Interviewer: The target is a YCII-related domain-containing protein from Amycolatopsis sp. CA-230715.

Target sequence: MTPTNGETVKYLLLICVGDKVEVPPGTPNIDQWLAKVGDRRLHGSEIRPISDAATVRTRSGEVVVSSGPFAETAEHIAGYDLIECADLDEATEIAAAHPVAHFGSVEIRPLHE

Starting minibinder: SAEEKERILERLQARYRRIERAVRRDPALASDPEVRRYIRVADNAQREMVIHLYKNSRNDERFRAAAREFRRLLYRFARFLGGLDPDVYAEILR

Folding the sequences together gives this model.
Amino acid sequence: MTPTNGETVKYLLLICVGDKVEVPPGTPNIDQWLAKVGDRRLHGSEIRPISDAATVRTRSGEVVVSSGPFAETAEHIAGYDLIECADLDEATEIAAAHPVAHFGSVEIRPLHE
Amino acid sequence: SAEEKERILERLQARYRRIERAVRRDPALASDPEVRRYIRVADNAQREMVIHLYKNSRNDERFRAAAREFRRLLYRFARFLGGLDPDVYAEILR
Repeated sequence: MTPTNGETVKYLLLICVGDKVEVPPGTPNIDQWLAKVGDRRLHGSEIRPISDAATVRTRSGEVVVSSGPFAETAEHIAGYDLIECADLDEATEIAAAHPVAHFGSVEIRPLHE
Repeated sequence: SAEEKERILERLQARYRRIERAVRRDPALASDPEVRRYIRVADNAQREMVIHLYKNSRNDERFRAAAREFRRLLYRFARFLGGLDPDVYAEILR
């Protein structure tokens, strides 16, 4: 969704990598990305390995806790950044510049206002 | 600095690539259960080191600890392979 009256949208960037990670030559460093995104980055963090994850469900009043992520996937979330910018085109430009986009992936999730 | 950490990463990745190539060239090594275990652990260590560098460059301690662990692991892996084929050990550690 593209704002029309100077509004911005928050986007959650999910920084994802696969099981095998090798960084190509020429991958930009993280400081370059942080400088580029500037104040549009509200916050972010590394996320611990999926082996530290737990999944919780409550069904008919019963809490069920299982170790690990709720689904097995080819790539796993290793970090996040919350950004605020004009639209998906801008969010895409920010995500494409992230170093992890060069050897993993950056998934963009727009937030509701 | 991020540049210093990138140089460390590049050097360790190059060493691991040499190990991986040696394993791929020899079907007996590629199918060896202990070699497969070393690969799984090395891939995990590489991934952790990369995440600490490219997601949060300000946390030098996490990167340094991960780099030390990856280096130790690659050394142990190379020694294990050298026990199977001594010529491989010398080439990997150059």

Designer: Every structure and binding effect here is computed, and none of these binders has been made or tested.

Interviewer: What does K55V do? The binder's loop residue K55 touches target I15, S45, E46, G79 and Y80, and pairs with D81 near the positive R41.

Designer: It is predicted to strengthen binding, and becomes the parent. Valine gives up the salt bridge and packs against target I15, E46 and A78. A compact nonpolar group probably suits these strands better than a charge beside R41.

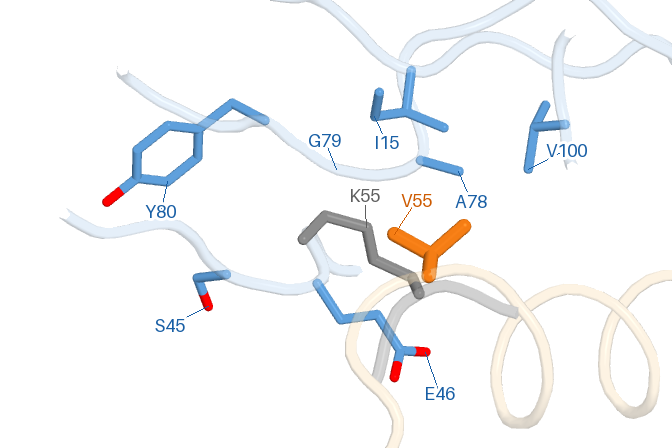
K55V near target I15, E46 and A78, with the old side chain gray, the new one orange and target residues blue. Only one of the repeated predictions is pictured each time, with dashes for its possible hydrogen bonds; the description keeps to bonds found in a majority of the models.

Interviewer: And E20D? In helix 1, binder E20 pairs with target K20 but lies near the negative E22.

Designer: Predicted binding is about the same, so the parent stays. The shorter aspartate makes no steady contact; perhaps the lost attraction and repulsion offset each other.

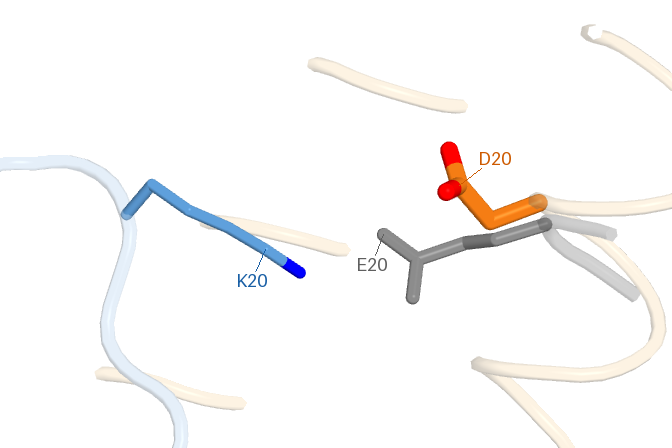
E20D beside target K20.

Interviewer: Binder Y54, in helix 3, rests against target V23, T27, P99 and F103. What about Y54F?

Designer: The predicted effect is neutral, and tyrosine stays. Phenylalanine keeps the same partners, suggesting that the hydroxyl adds little.

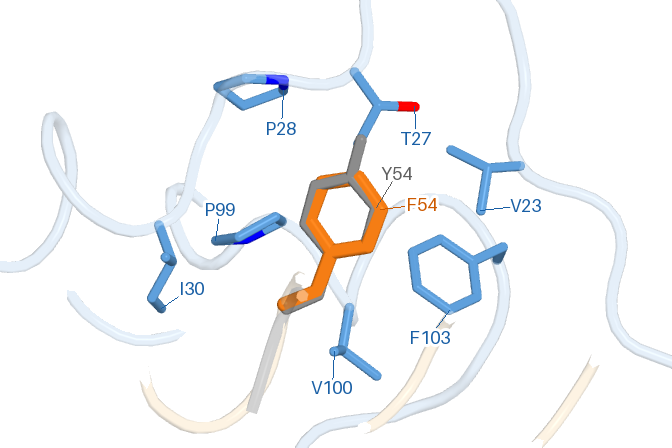
Y54F among target V23, T27, P99 and F103.

Interviewer: Take Q13N/Q46A/N56S. Binder Q13 touches target E22 and hydrogen-bonds to V23's backbone, Q46 bonds to target K20 and V21's backbone, and N56 grazes S45 and E46.

Designer: The modelled interface deteriorates. Serine packs against target S45, but both glutamines' hydrogen bonds vanish, as does binder R17's salt bridge to E22. A looser hold on that target loop is plausible, though no single replacement can be blamed.

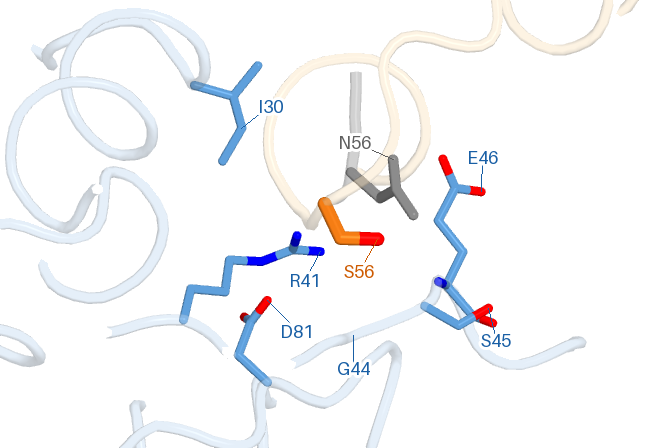
N56S near target R41, S45 and E46.

Interviewer: How does E3Q/R17K/S57W fare? Binder E3 brushes target N29, R17 pairs with E22, and S57 touches I30 and bonds to D31.

Designer: It is predicted to weaken binding. Q3 has no steady partner, K17 keeps the salt bridge, and W57 lies against target I30, L34 and R41 without the D31 bond. The extra bulk may disturb neighboring contacts, but the effects cannot be separated.

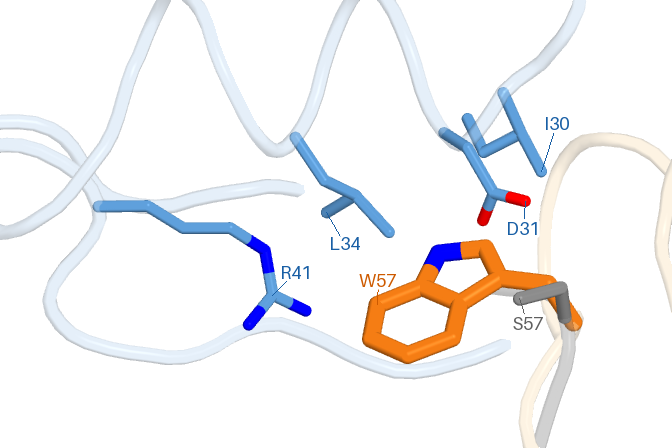
S57W near target I30, D31, L34 and R41.

Interviewer: What about Y16W/Y54W? Binder Y16 hardly reaches target K20, while Y54 sits in the patch around V23 and F103.

Designer: The predicted effect is strongly negative. W16 finds no steady contact, W54 loses target T27, and binder L9 and Q13 both lose their contacts with V23. The larger ring at 54 may displace that target loop.

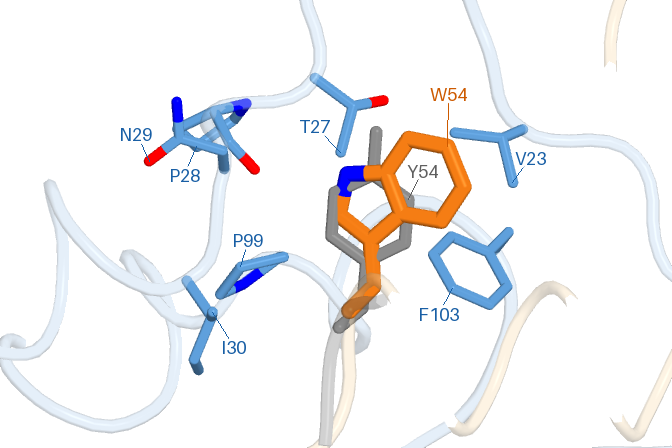
Y54W among target V23, T27, P99 and F103.

Interviewer: Consider Q13R, replacing the binder glutamine that touches target E22 and bonds to V23's backbone.

Designer: The modelled interface deteriorates. Arginine gains a salt bridge with target E22, but the backbone bond goes, along with binder L9's packing on V23. The charge pair apparently cannot compensate.

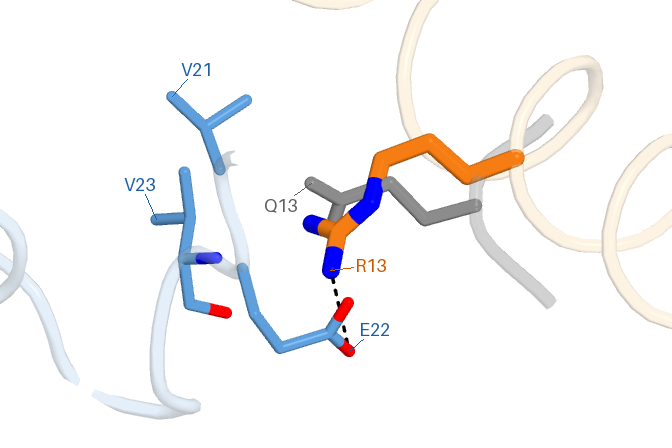
Q13R beside target V21, E22 and V23.

Interviewer: And E3A/Y16K/V50Q? Binder E3 and Y16 only skim target N29 and K20, while V50 nestles against V21, V23 and F103.

Designer: Binding is predicted to weaken sharply. A3 has no steady contact, K16 grazes target V21, and Q50 keeps only V23, which binder L9 and Q13 lose. A polar amide in this hydrophobic cluster is a likely cause, though it is not isolated.

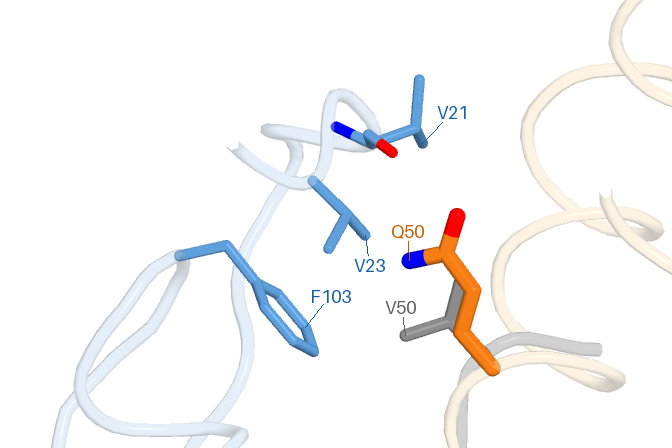
V50Q among target V21, V23 and F103.

Interviewer: What does Y54W do alone, replacing the binder ring that meets target V23, T27, P99 and F103?

Designer: The modelled interface deteriorates greatly. Again the ring loses target T27, and binder L9 and Q13 let go of V23. This replacement suffices for a large loss, probably because tryptophan is too bulky here.

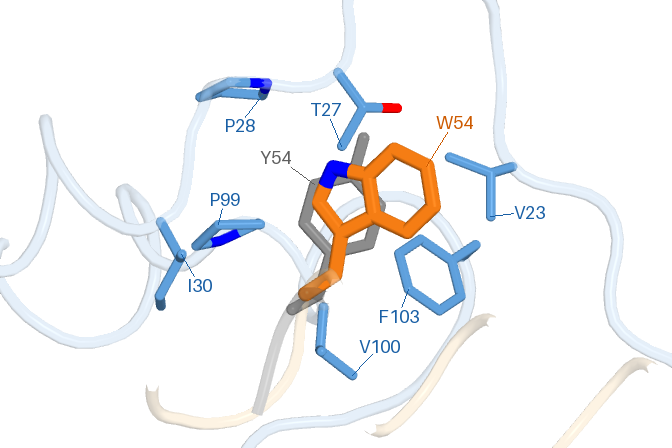
Y54W with target V23, T27, P99 and F103.

Interviewer: How about K5M/E6Q, early in helix 1? Binder K5 has no steady partner, and E6 hydrogen-bonds to target N29.

Designer: The predicted effect is positive, making this the parent. M5 also has no steady partner, while Q6 bonds to target T27's backbone. Glutamine can donate a hydrogen bond, unlike charged glutamate, which may help, though M5 could contribute too.

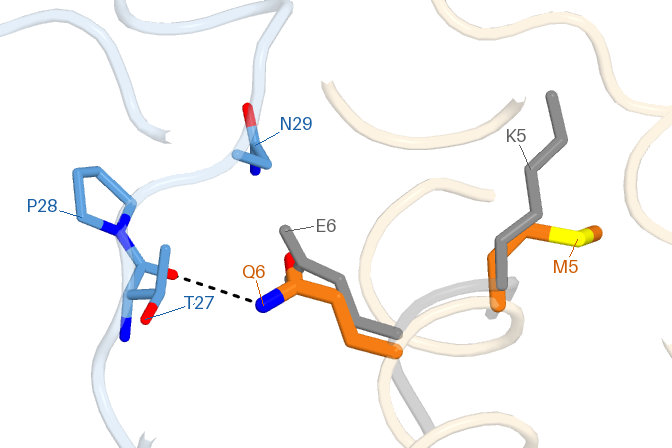
K5M/E6Q near target T27, P28 and N29.

Interviewer: Take Q6E/Q46A/R47Y. Binder Q6 bonds to target T27, Q46 to K20 and V21, and R47 lies on V17 and V21 while bonding to D19's backbone.

Designer: Together they are predicted to weaken binding. E6 only brushes target N29, A46 has no steady contact, and Y47 keeps the packing without the D19 bond. The lost hydrogen bonds probably matter, in unknown shares.

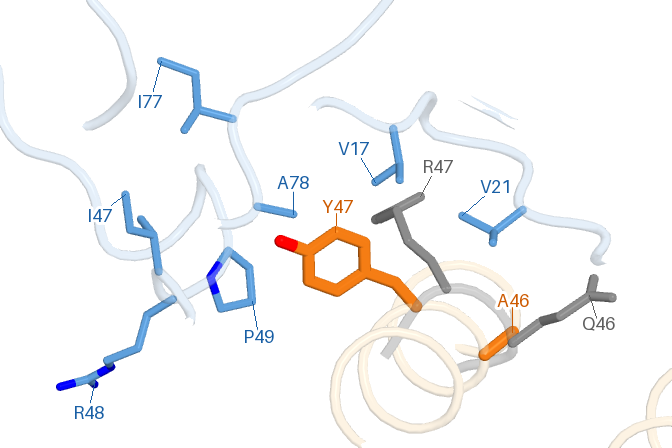
Q46A/R47Y near target V17, V21 and A78.

Interviewer: What of L9V/I51S/N56S? Binder L9 touches target V23, and I51 touches V17, E46 and A78. In this parent, N56 lies against target S45 and E46, bonding to R41 and S45's backbone.

Designer: The modelled interface improves, and this design becomes the parent. V9 keeps target V23, S51 trades its packing for a hydrogen bond to E46, and S56 retains the R41 bond and its packing. Small polar groups may suit this charged surface, but the credit belongs to the set.

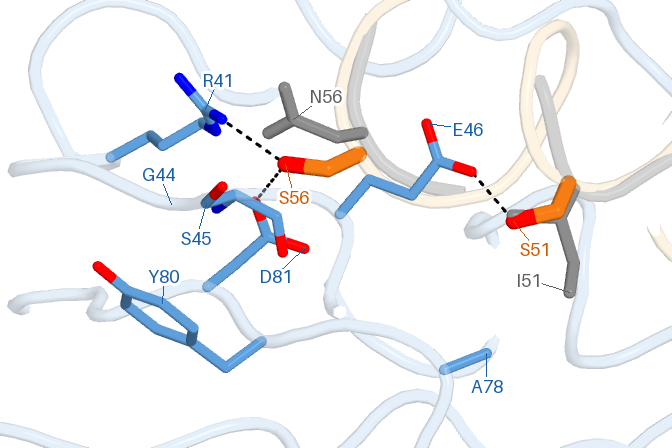
I51S/N56S near target R41, S45, E46 and A78.

Interviewer: And E20R/E48W/Y54W? Binder E20 pairs with target K20, E48 skims P49, and Y54 occupies the patch by F103.

Designer: The predicted effect is severely negative. The binder's placement is too uncertain to assign contacts. Tryptophan at 54 is a reasonable suspect, given its earlier effect alone.

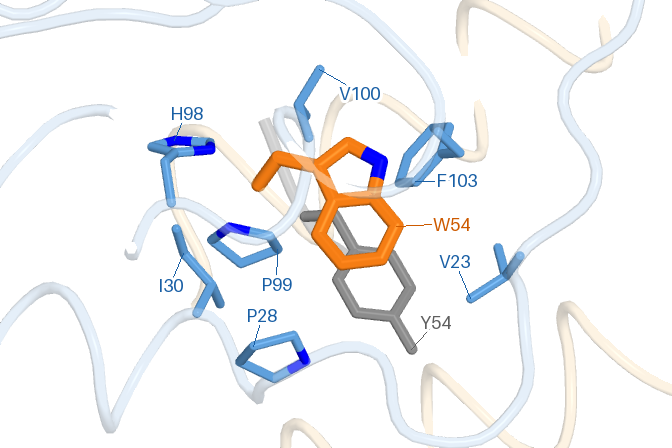
Y54W with target V23, P99 and F103.

Interviewer: How does Q13W/D43N/Q46Y fare? Binder Q13 and Q46 bond to the backbone of target V23 and V21 respectively, and Q46 and D43 both engage K20.

Designer: It is predicted to weaken binding. W13 rests on target E22 and Y46 on V21, while N43 scarcely reaches D19 and K20. Aromatic packing seems a poor substitute for the lost hydrogen bonds and salt bridge.

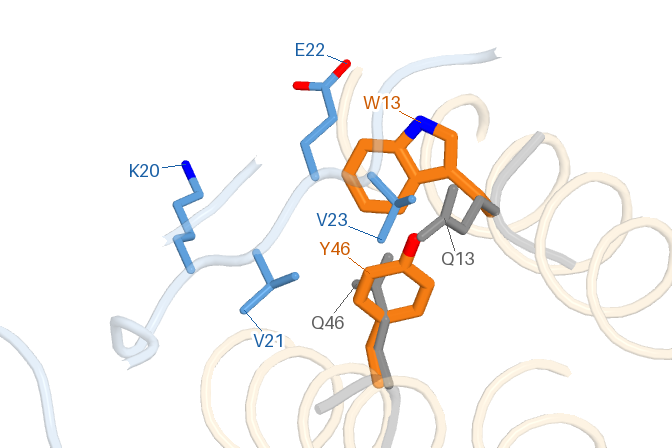
Q13W/Q46Y along target K20, V21, E22 and V23.

Interviewer: What about E10Q, where the binder's glutamate has no steady target contact?

Designer: Predicted binding is essentially unchanged, so the parent stays. Glutamine bonds to target V23's backbone and touches P25; these contacts do not explain the lack of gain.

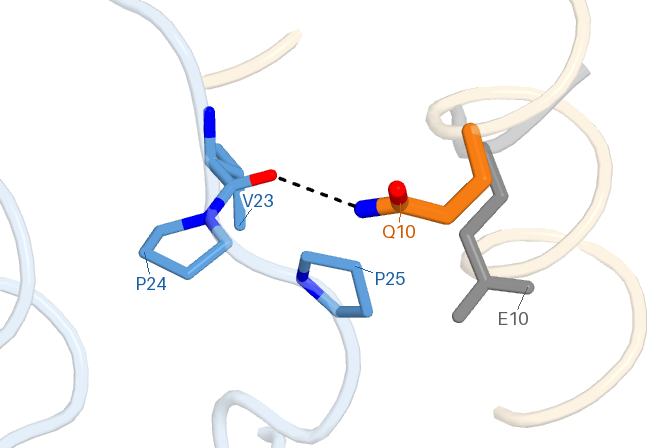
E10Q beside target V23, P24 and P25.

Interviewer: And Q13N alone? Binder Q13 lies against target E22 and V23, bonding to the latter's backbone.

Designer: The modelled interface deteriorates. Asparagine only grazes target V21 and V23, and binder Q46 loses its bond to K20. The amide is the same, so the shorter reach is the likely problem.

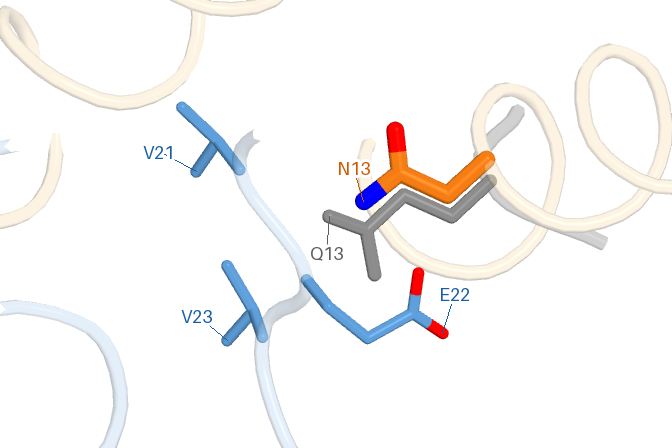
Q13N beside target V21, E22 and V23.

Interviewer: Which design is best overall?

Designer: The one carrying K5M/E6Q/L9V/I51S/K55V/N56S. It is predicted to bind far more strongly than the start, with a confidently modelled interface.

Its sequence: SAEEMQRIVERLQARYRRIERAVRRDPALASDPEVRRYIRVADNAQREMVSHLYVSSRNDERFRAAAREFRRLLYRFARFLGGLDPDVYAEILR

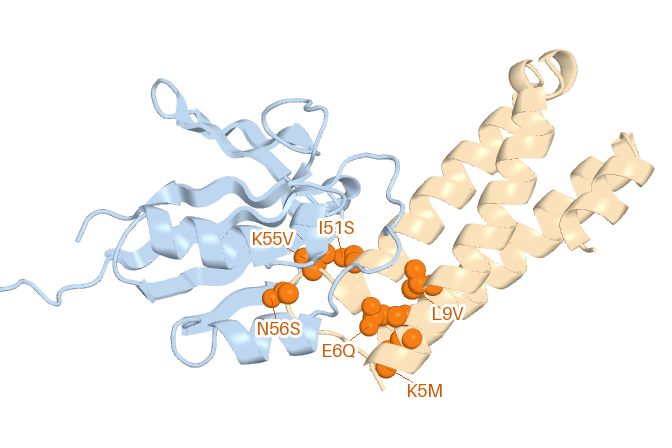
The final complex, with the target pale blue, the binder pale orange and side chains that differ from the start as orange spheres.

Interviewer: What does this target want from a binder?

Designer: The predictions favor nonpolar packing around target V21, V23 and F103, supplied by binder V9, V50 and a tyrosine or phenylalanine at 54. They also favor hydrogen bonds to the target's loop backbone. Binder Q13 has the clearest support, since both arginine and asparagine do worse alone; the evidence for Q6, Q46 and R47 comes from combined replacements.

On the target's strands, valine is preferred to lysine at binder position 55, and serines at 51 and 56 fit beside target E46 and R41 as part of a favorable set. Binder R17 and D43 complement target E22 and K20, while the salt bridge from binder E20 appears dispensable.

Above all, the predictions argue against tryptophan at 54. They also discourage trading backbone hydrogen bonds for bulk or charge and, less certainly, placing a polar side chain at 50.